# Side-chain variants of a minibinder against a MazG domain

A tryptophan sits in a loop at one end of this site, just ahead of a helix that displays both small nonpolar side chains and charged ones. The target is the NTP pyrophosphohydrolase MazG putative catalytic core domain-containing protein from Chloroflexota, and its partner is an 87-residue minibinder. All structures and outcomes here come from computation, and none has been confirmed by experiment.

Target sequence: MELEKMINDTQELSQRFHEVVGPWDRSLLVTHLAAVVGRLADDVMIIEGKLAMPRENAHLARNIADAMIQLVRLGQDYQLDLERAVSDFLEEARQSLENEGLVTTMRNTLHQNQMGEKDHGNK

Starting binder: MKLPFLIVIGELREVLERGKIVYEQQREESDDEEKYDKIEKMIEKASKLLDEAYELVEEGGDHDKKINELLPEAARIQTKVKALLLA

A model of the two together, with the target as the first chain:
């Protein structure tokens, strides 16, 4: 599905939702998103075995979709061009990775940390 | 206005209750008392904020500004709790 179609579909749904339940404060949209992220964290812990709970209690794909829709709602409420924002961010990230000096420095630092890490002897 | 508040309060309560379950399970298997004492206090504070927000919604009237101060703080605390439980 194209990002533009998802954004437009979300805008249409948001308008109908507001007509039914009433207006949402922008602060409340952000707070709602925080709750959704909380569910995502729980899903990840279940899937990775960090929480001993039945796997069927994890709804990762559904909660990721919910988070994406809430982000689109927020962007629409601030009248942001999300498609352009995503495109700009990806181009900036790509350019950052193509900086040979930065990449070489990061690799050298990682090698040094692996070789120089102390054994703490907590035994 | 009340229905959007109730929706978000309910969502945060569900997340908080799941967090309590995770906290209890992890604490039982850990000897890091300082970490889990901190988490417990954060859960208690978030719970009290949600209770206060709910009471203001039930009271009715013009409490919107106060509720919009309470709920983001509860959410911020829960975000920190989840980060600690994931570590």
């Amino acid at each position: 599905m194209e990002l533009e179609k998802m954004i437009n579909d979300t805008q249409e749904l948001s308008q109908r939702f507001h007509e039914v339940v009433g207006p949402w404060d922008r602060s409340l949209l952000v707070t709602h998103l925080a709750a959704v992220v909380g569910r995502l964290a729980d899903d990840v812990m279940i899937i990775e075995g960090k929480l001993a709970m039945p796997r069927e209690n994890a709804h990762l794909a559904r909660n990721i979709a919910d988070a994406m829709i809430q982000l689109v709602r927020l962007g629409q409420d601030y009248q942001l061009d999300l498609e352009r924002a995503v495109s700009d961010f990806l181009e900036e990230a790509r350019q950052s990775l193509e900086n040979e000096g930065l990449v070489t420095t990061m690799r050298n630092t990682l090698h040094q940390n692996q070789m120089g890490e102390k054994d703490h002897g907590n035994k | 206005m009340k229905l959007p508040f109730l929706i978000v309060i309910g969502e945060l309560r569900e997340v908080l209750e799941r967090g309590k379950i995770v906290y209890e399970q992890q604490r039982e298997e850990s000897d890091d008392e300082e970490k889990y004492d901190k988490i417990e206090k954060m859960i208690e504070k978030a719970s009290k904020l949600l209770d206060e927000a709910y009471e203001l919604v039930e009271e009715g009237g013009d409490h919107d500004k106060k509720i919009n101060e309470l709920l983001p703080e509860a959410a911020r605390i829960q975000t920190k709790v989840k980060a600690l439980l994931l570590a």

The binder lays helices 1 and 3 against the target. Helix 1 starts beside that tryptophan, Trp24, runs past target Ala35 and Arg39, and reaches a target loop carrying Lys50 and Leu51. Helix 3 contacts target Asp25 at one end of the site and Asp42 and Met45 toward the other. Each round makes one mutation in the running best and is compared with it.

## Round 1: Met42Leu

The Met42Leu variant's predicted grip on the target is about as tight as before. Binder position 42 lies on helix 2, where neither methionine nor leucine makes a lasting contact with the target. The starting design remains the running best.

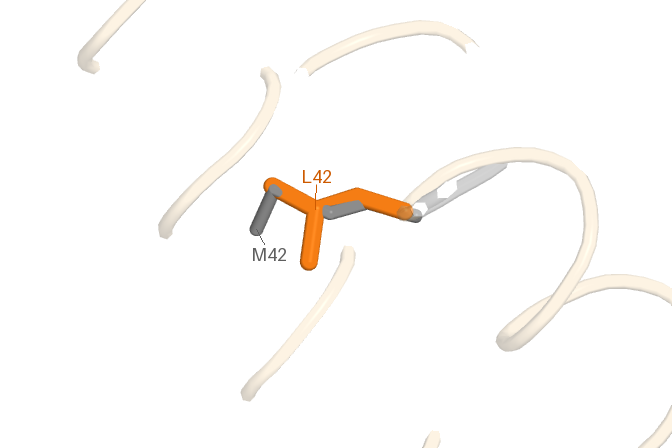
Met42Leu, with the old side chain gray and the new one orange; target residues, blue in other close-ups, are too distant to draw. Throughout, dashed lines are the polar contacts of just the one model drawn; a bond that most other predictions lack is treated as absent in the text.

## Round 2: Gln25Ser

What Gln25Ser does, basically, is leave predicted binding as it was. The glutamine, on helix 1, hydrogen-bonds to the backbone of target Ala52, while the shorter serine holds no contact, and binder Val15 also leaves target Ala35. The hydrogen bond seems to be worth little, perhaps because water can replace it. Glutamine stays.

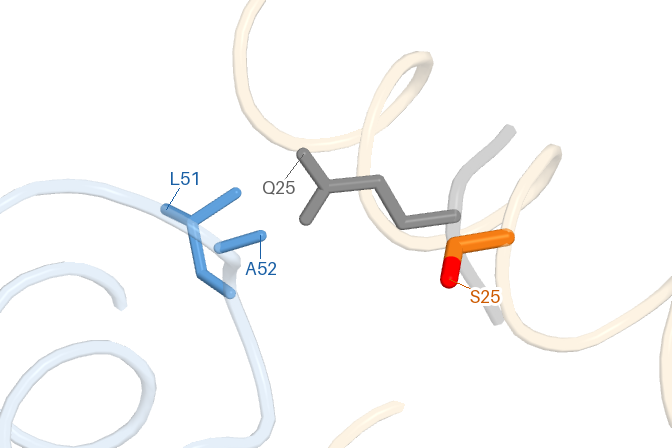
Gln25Ser beside target Leu51 and Ala52.

## Round 3: Leu86Ile

With Leu86Ile, interaction with the target is expected to be essentially unaffected. At the end of helix 3, either isomer rests on target Met45 and bonds through its backbone to target Lys50. Elsewhere, binder Asn68 gains a hydrogen bond to target Ser27, while binder Glu11 and Val15 lose their packing against target His32 and Ala35, respectively. Leucine is retained.

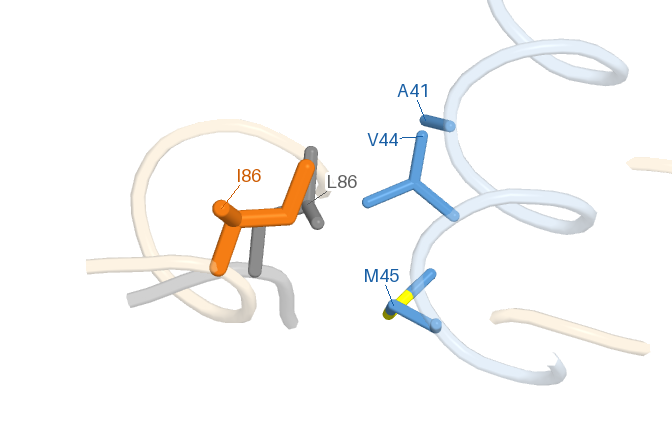
Leu86Ile with target Ala41, Val44 and Met45.

## Round 4: Pro72Ala

For Pro72Ala, the computed verdict is a gain. The proline only grazes target Ser27 and Thr31, and the alanine only Thr31. The other changes do not explain the result: binder Val8, Glu11 and Val15 each lose some packing, and binder Asp64 comes close to the like charge of target Asp25.

The likelier cause is the backbone. Proline has no amide hydrogen to give to helix 3, whereas alanine is an excellent helix former and may steady it. Pro72Ala is carried forward.

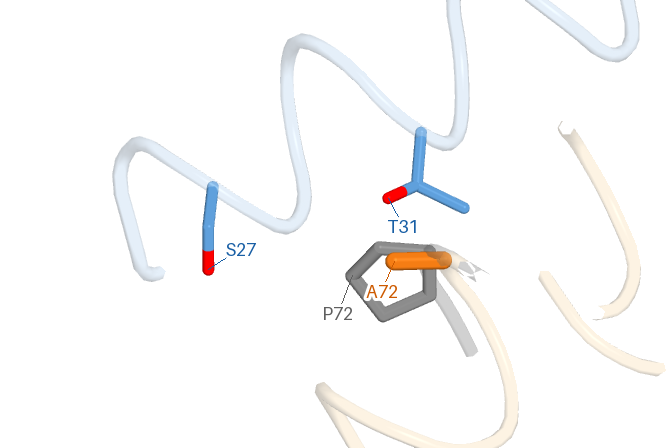
Pro72Ala opposite target Ser27 and Thr31.

## Round 5: Asn68His

The Asn68His variant's modelled grip is looser than before. Asparagine, on helix 3, hydrogen-bonds to target Asp25. Histidine instead lies against target Asp25 and Leu28 and bonds to Ser27, and binder Asp64 is no longer close to Asp25. These apparent benefits do not compensate, which suggests that a compact amide donating to the carboxylate suits this spot better than a ring. Asparagine stays.

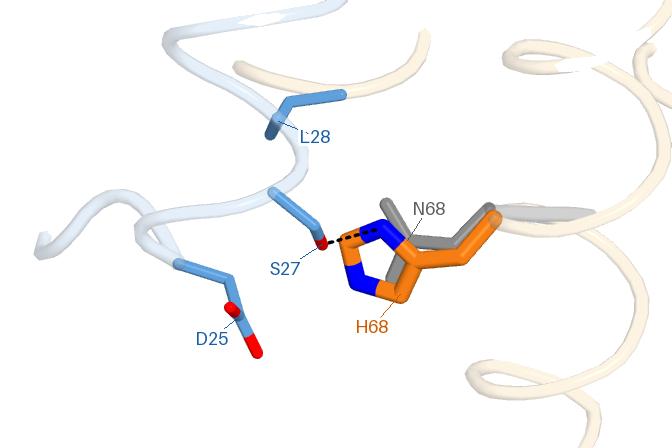
Asn68His among target Asp25, Ser27 and Leu28.

## Round 6: Ile21Val

Ile21Val basically leaves predicted binding where it was. Both branched side chains reach from helix 1 to target Leu51, so isoleucine's extra carbon appears dispensable. Binder Leu86 picks up a contact with target Ala41 to no evident benefit, and the mutation is not kept.

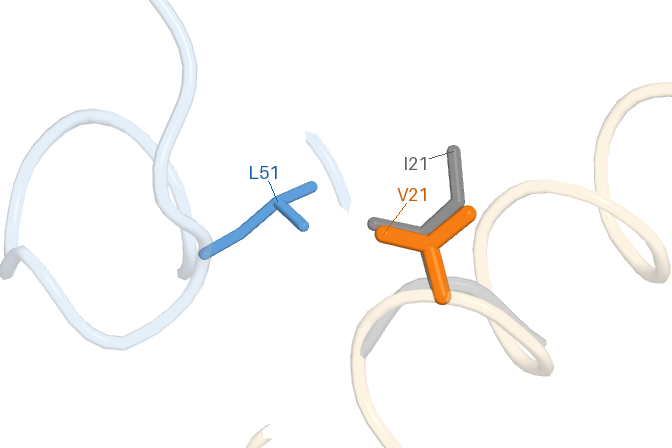
Ile21Val next to target Leu51.

## Round 7: Thr79Leu

With Thr79Leu, interaction with the target is predicted to be favoured. Threonine, on helix 3, hardly reaches target Ala34, but leucine settles against both Ala34 and Val37. Binder Glu11 also regains its packing with target His32. The gain probably comes from covering a nonpolar patch with a longer, wholly aliphatic side chain. Thr79Leu joins Pro72Ala in the running best.

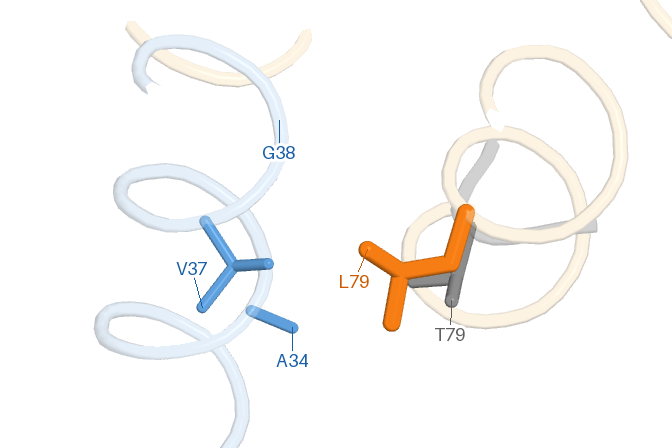
Thr79Leu facing target Ala34, Val37 and Gly38.

## Round 8: Val8Trp

The computed verdict on Val8Trp is a large loss. Valine, on helix 1, nestles among target Trp24, Leu28 and His32. With tryptophan, the binder cannot be placed reliably on the target, so there are no new contacts to interpret. Presumably the indole is too big for a space that valine already fills. Valine stays.

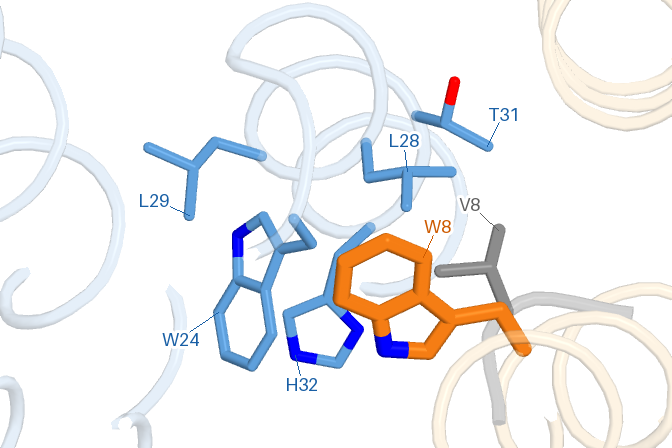
Val8Trp with target Trp24, Leu28, Thr31 and His32.

## Round 9: Leu85Gly

The Leu85Gly variant's predicted hold is neither appreciably tighter nor looser. Leucine, near the end of helix 3, leans on target Met45, while glycine only brushes Met45 and Lys50. Binder Lys82 and Leu86 gain packing against target Asp42 and Val44, respectively, which may offset the missing side chain. The running best keeps leucine.

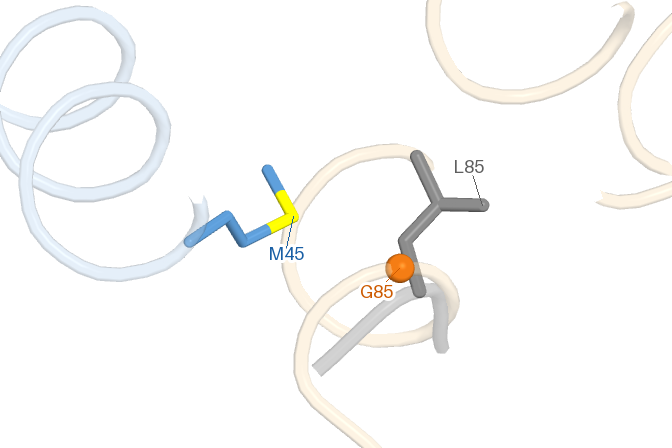
Leu85Gly beside target Met45.

## Round 10: Leu3Phe

What Leu3Phe does is leave modelled binding much as it was. At the start of helix 1, either residue touches target Val21, and the ring finds no further partner. Binder Glu11 loses its packing with target His32 at no obvious cost. Leucine is retained.

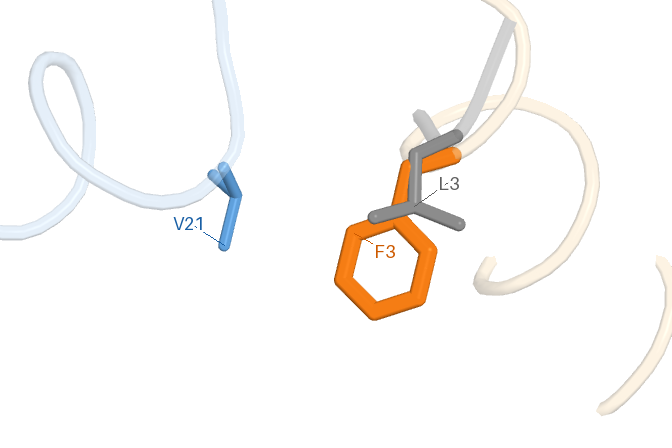
Leu3Phe next to target Val21.

## Round 11: Leu12Phe

With Leu12Phe, interaction is expected to be disfavoured. Leucine, on helix 1, sits on target Ala35, and phenylalanine spreads over Thr31, Ala34 and Ala35. Binder Leu86 gains contact with target Ala41, but binder Gln78 loses its hydrogen bond to the backbone of target Ala34. The ring may act as a wedge, touching more of the target while disturbing the fit nearby. Leucine stays.

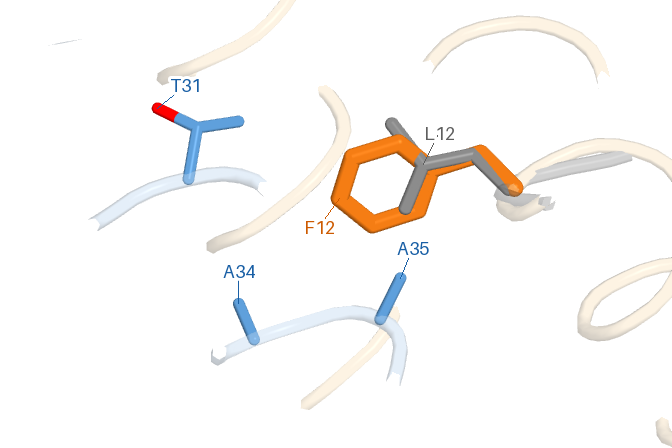
Leu12Phe over target Thr31, Ala34 and Ala35.

## Round 12: Val8Ser

For Val8Ser, the predicted verdict is a large loss. Where valine fits against target Trp24, Leu28 and His32, serine merely skims the first two, and binder Pro4 loses hold of target Val21. A small hydroxyl side chain probably leaves this greasy pocket underfilled. Taken with the tryptophan result, that points to a need for both modest size and nonpolar character. Valine is kept.

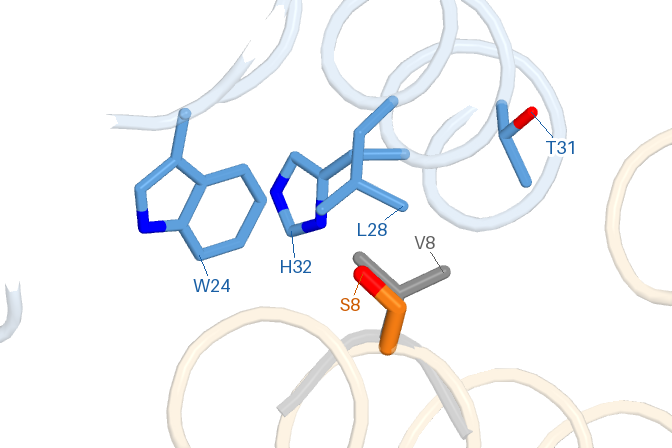
Val8Ser among target Trp24, Leu28, Thr31 and His32.

## Round 13: Pro4Trp

The Pro4Trp variant's computed grip is far looser than before. Proline, early in helix 1, tucks against target Val21 and Trp24. Tryptophan contacts target Phe17, Trp24 and Leu28 instead, but binder Ile7 and Val8 both come off Trp24, and binder Glu11 off target His32. One bulky residue seems to break up the cluster around the target's tryptophan. Proline, which is generally well tolerated in a helix's first turn, stays.

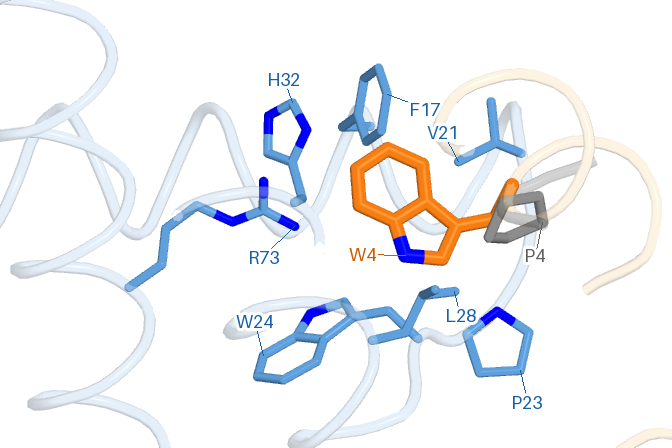
Pro4Trp with target residues including Phe17, Val21, Trp24 and Leu28.

## Round 14: Leu79Phe

What Leu79Phe does is reduce predicted binding. Leucine covers target Ala34 and Val37, whereas phenylalanine keeps only Val37, and binder Glu11 loses its packing with target His32. Hydrophobicity alone is apparently not enough here: threonine looks too short, and the rigid ring seems unable to follow the surface as leucine does. Leucine remains.

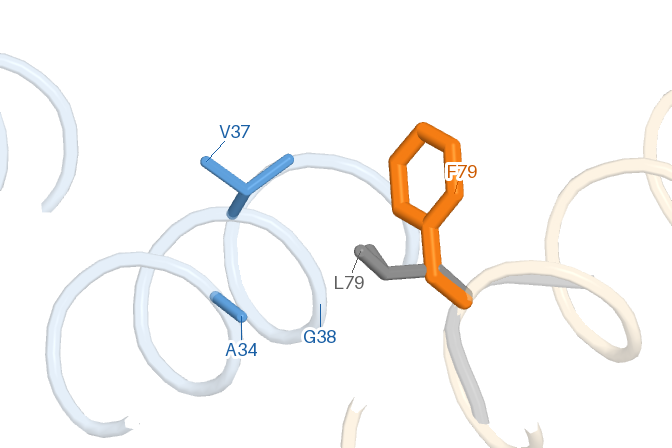
Leu79Phe facing target Ala34, Val37 and Gly38.

## Round 15: Leu71Phe

With Leu71Phe, interaction is predicted to be strongly disfavoured. Leucine, on helix 3, makes only glancing contact with target Leu28 and Thr31, and phenylalanine presses on both. Binder Val8 gains contact with target Thr31, while binder Asn68 trades a hydrogen bond to target Ser27 for simple packing. These changes hardly explain so large a drop, though the ring may crowd the junction of the binder helices and the target. Leucine stays.

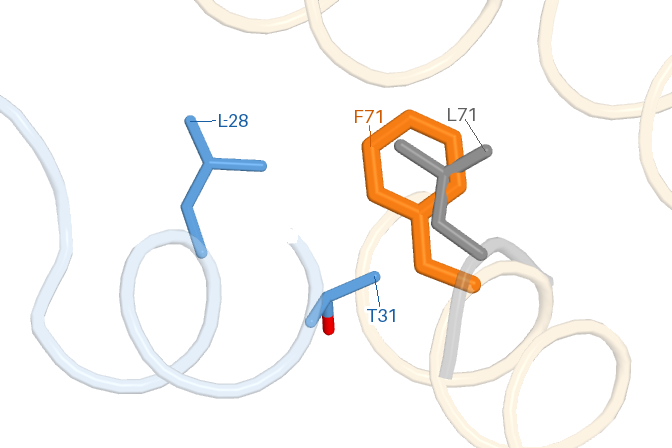
Leu71Phe opposite target Leu28 and Thr31.

## Round 16: Leu12Arg

The computed verdict on Leu12Arg is a large loss. Leucine rests on target Ala35, but the arginine variant yields no trustworthy arrangement of the complex. A long, charged side chain would likely have to shed its water against a largely nonpolar surface. As with phenylalanine, there may also be too little room. Leucine is kept.

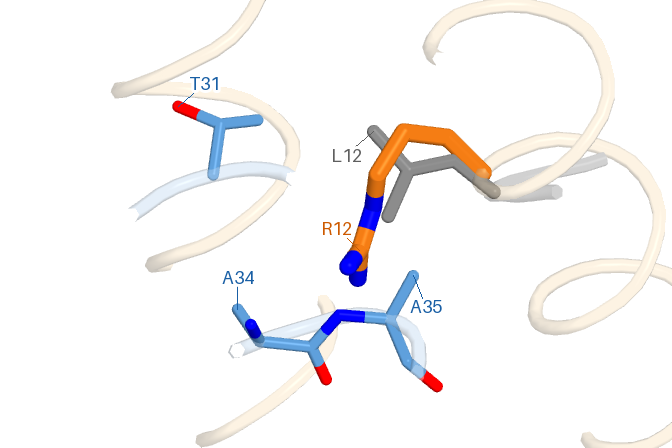
Leu12Arg with target Thr31, Ala34 and Ala35.

## Round 17: Val22Ala

The Val22Ala variant's predicted grip is tighter than before. Alanine, on helix 1, keeps valine's contacts with target Met45 and Leu51, and the gains appear around it. Binder Gln26 now hydrogen-bonds to the backbone of target Lys50, the backbone of binder Ala87 bonds to the same lysine, and binder Leu86 reaches target Val44. The smaller side chain plausibly lets both helices settle closer to this loop. Val22Ala is carried forward.

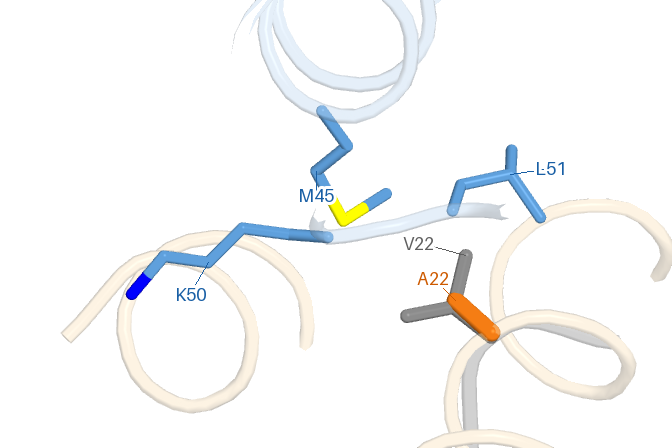
Val22Ala beside target Met45, Lys50 and Leu51.

## Val22Ala/Pro72Ala/Thr79Leu

The best design overall carries Val22Ala/Pro72Ala/Thr79Leu. It is predicted to bind far better than the start, and its interface is modelled with confidence.

Final binder: MKLPFLIVIGELREVLERGKIAYEQQREESDDEEKYDKIEKMIEKASKLLDEAYELVEEGGDHDKKINELLAEAARIQLKVKALLLA

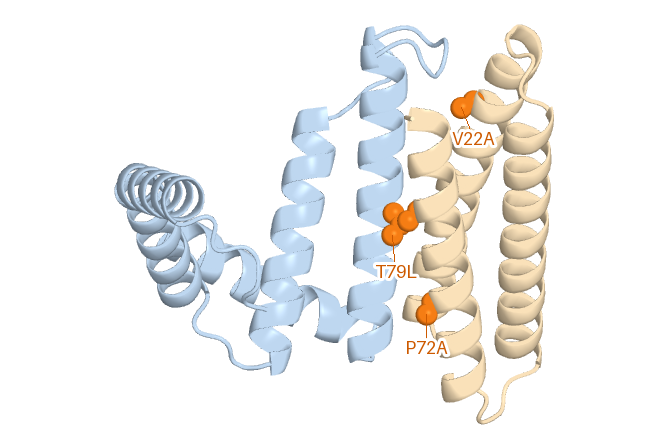
The final complex, with the target pale blue, the binder pale orange and the side chains changed by Val22Ala/Pro72Ala/Thr79Leu as orange spheres.

Around target Trp24 and Leu28, the predictions favour compact nonpolar side chains, above all binder Pro4 and Val8, with Phe5 and Ile7 alongside. Along the target helix from Thr31 to Val37, they favour leucine at binder positions 12, 71 and 79. They also prefer alanine at binder position 22, against target Met45 and Leu51, and at position 72, within helix 3.

Among polar contacts, the predictions favour asparagine over histidine at binder position 68, facing target Asp25. Salt bridges from binder Glu11 to target Arg39 and from binder Lys82 to target Asp42 appear in both the starting and final models, though no mutation tests them. Binder positions 3, 21, 25, 42, 85 and 86 each tolerate the one substitution tried.

The changes to avoid in the binder, by these predictions, are tryptophan at 4 or 8, phenylalanine at 12, 71 or 79, serine at 8, arginine at 12, and proline at 72. In the models, the centre of this site favours closely fitted aliphatic side chains over aromatic rings, even when a ring touches more of the target.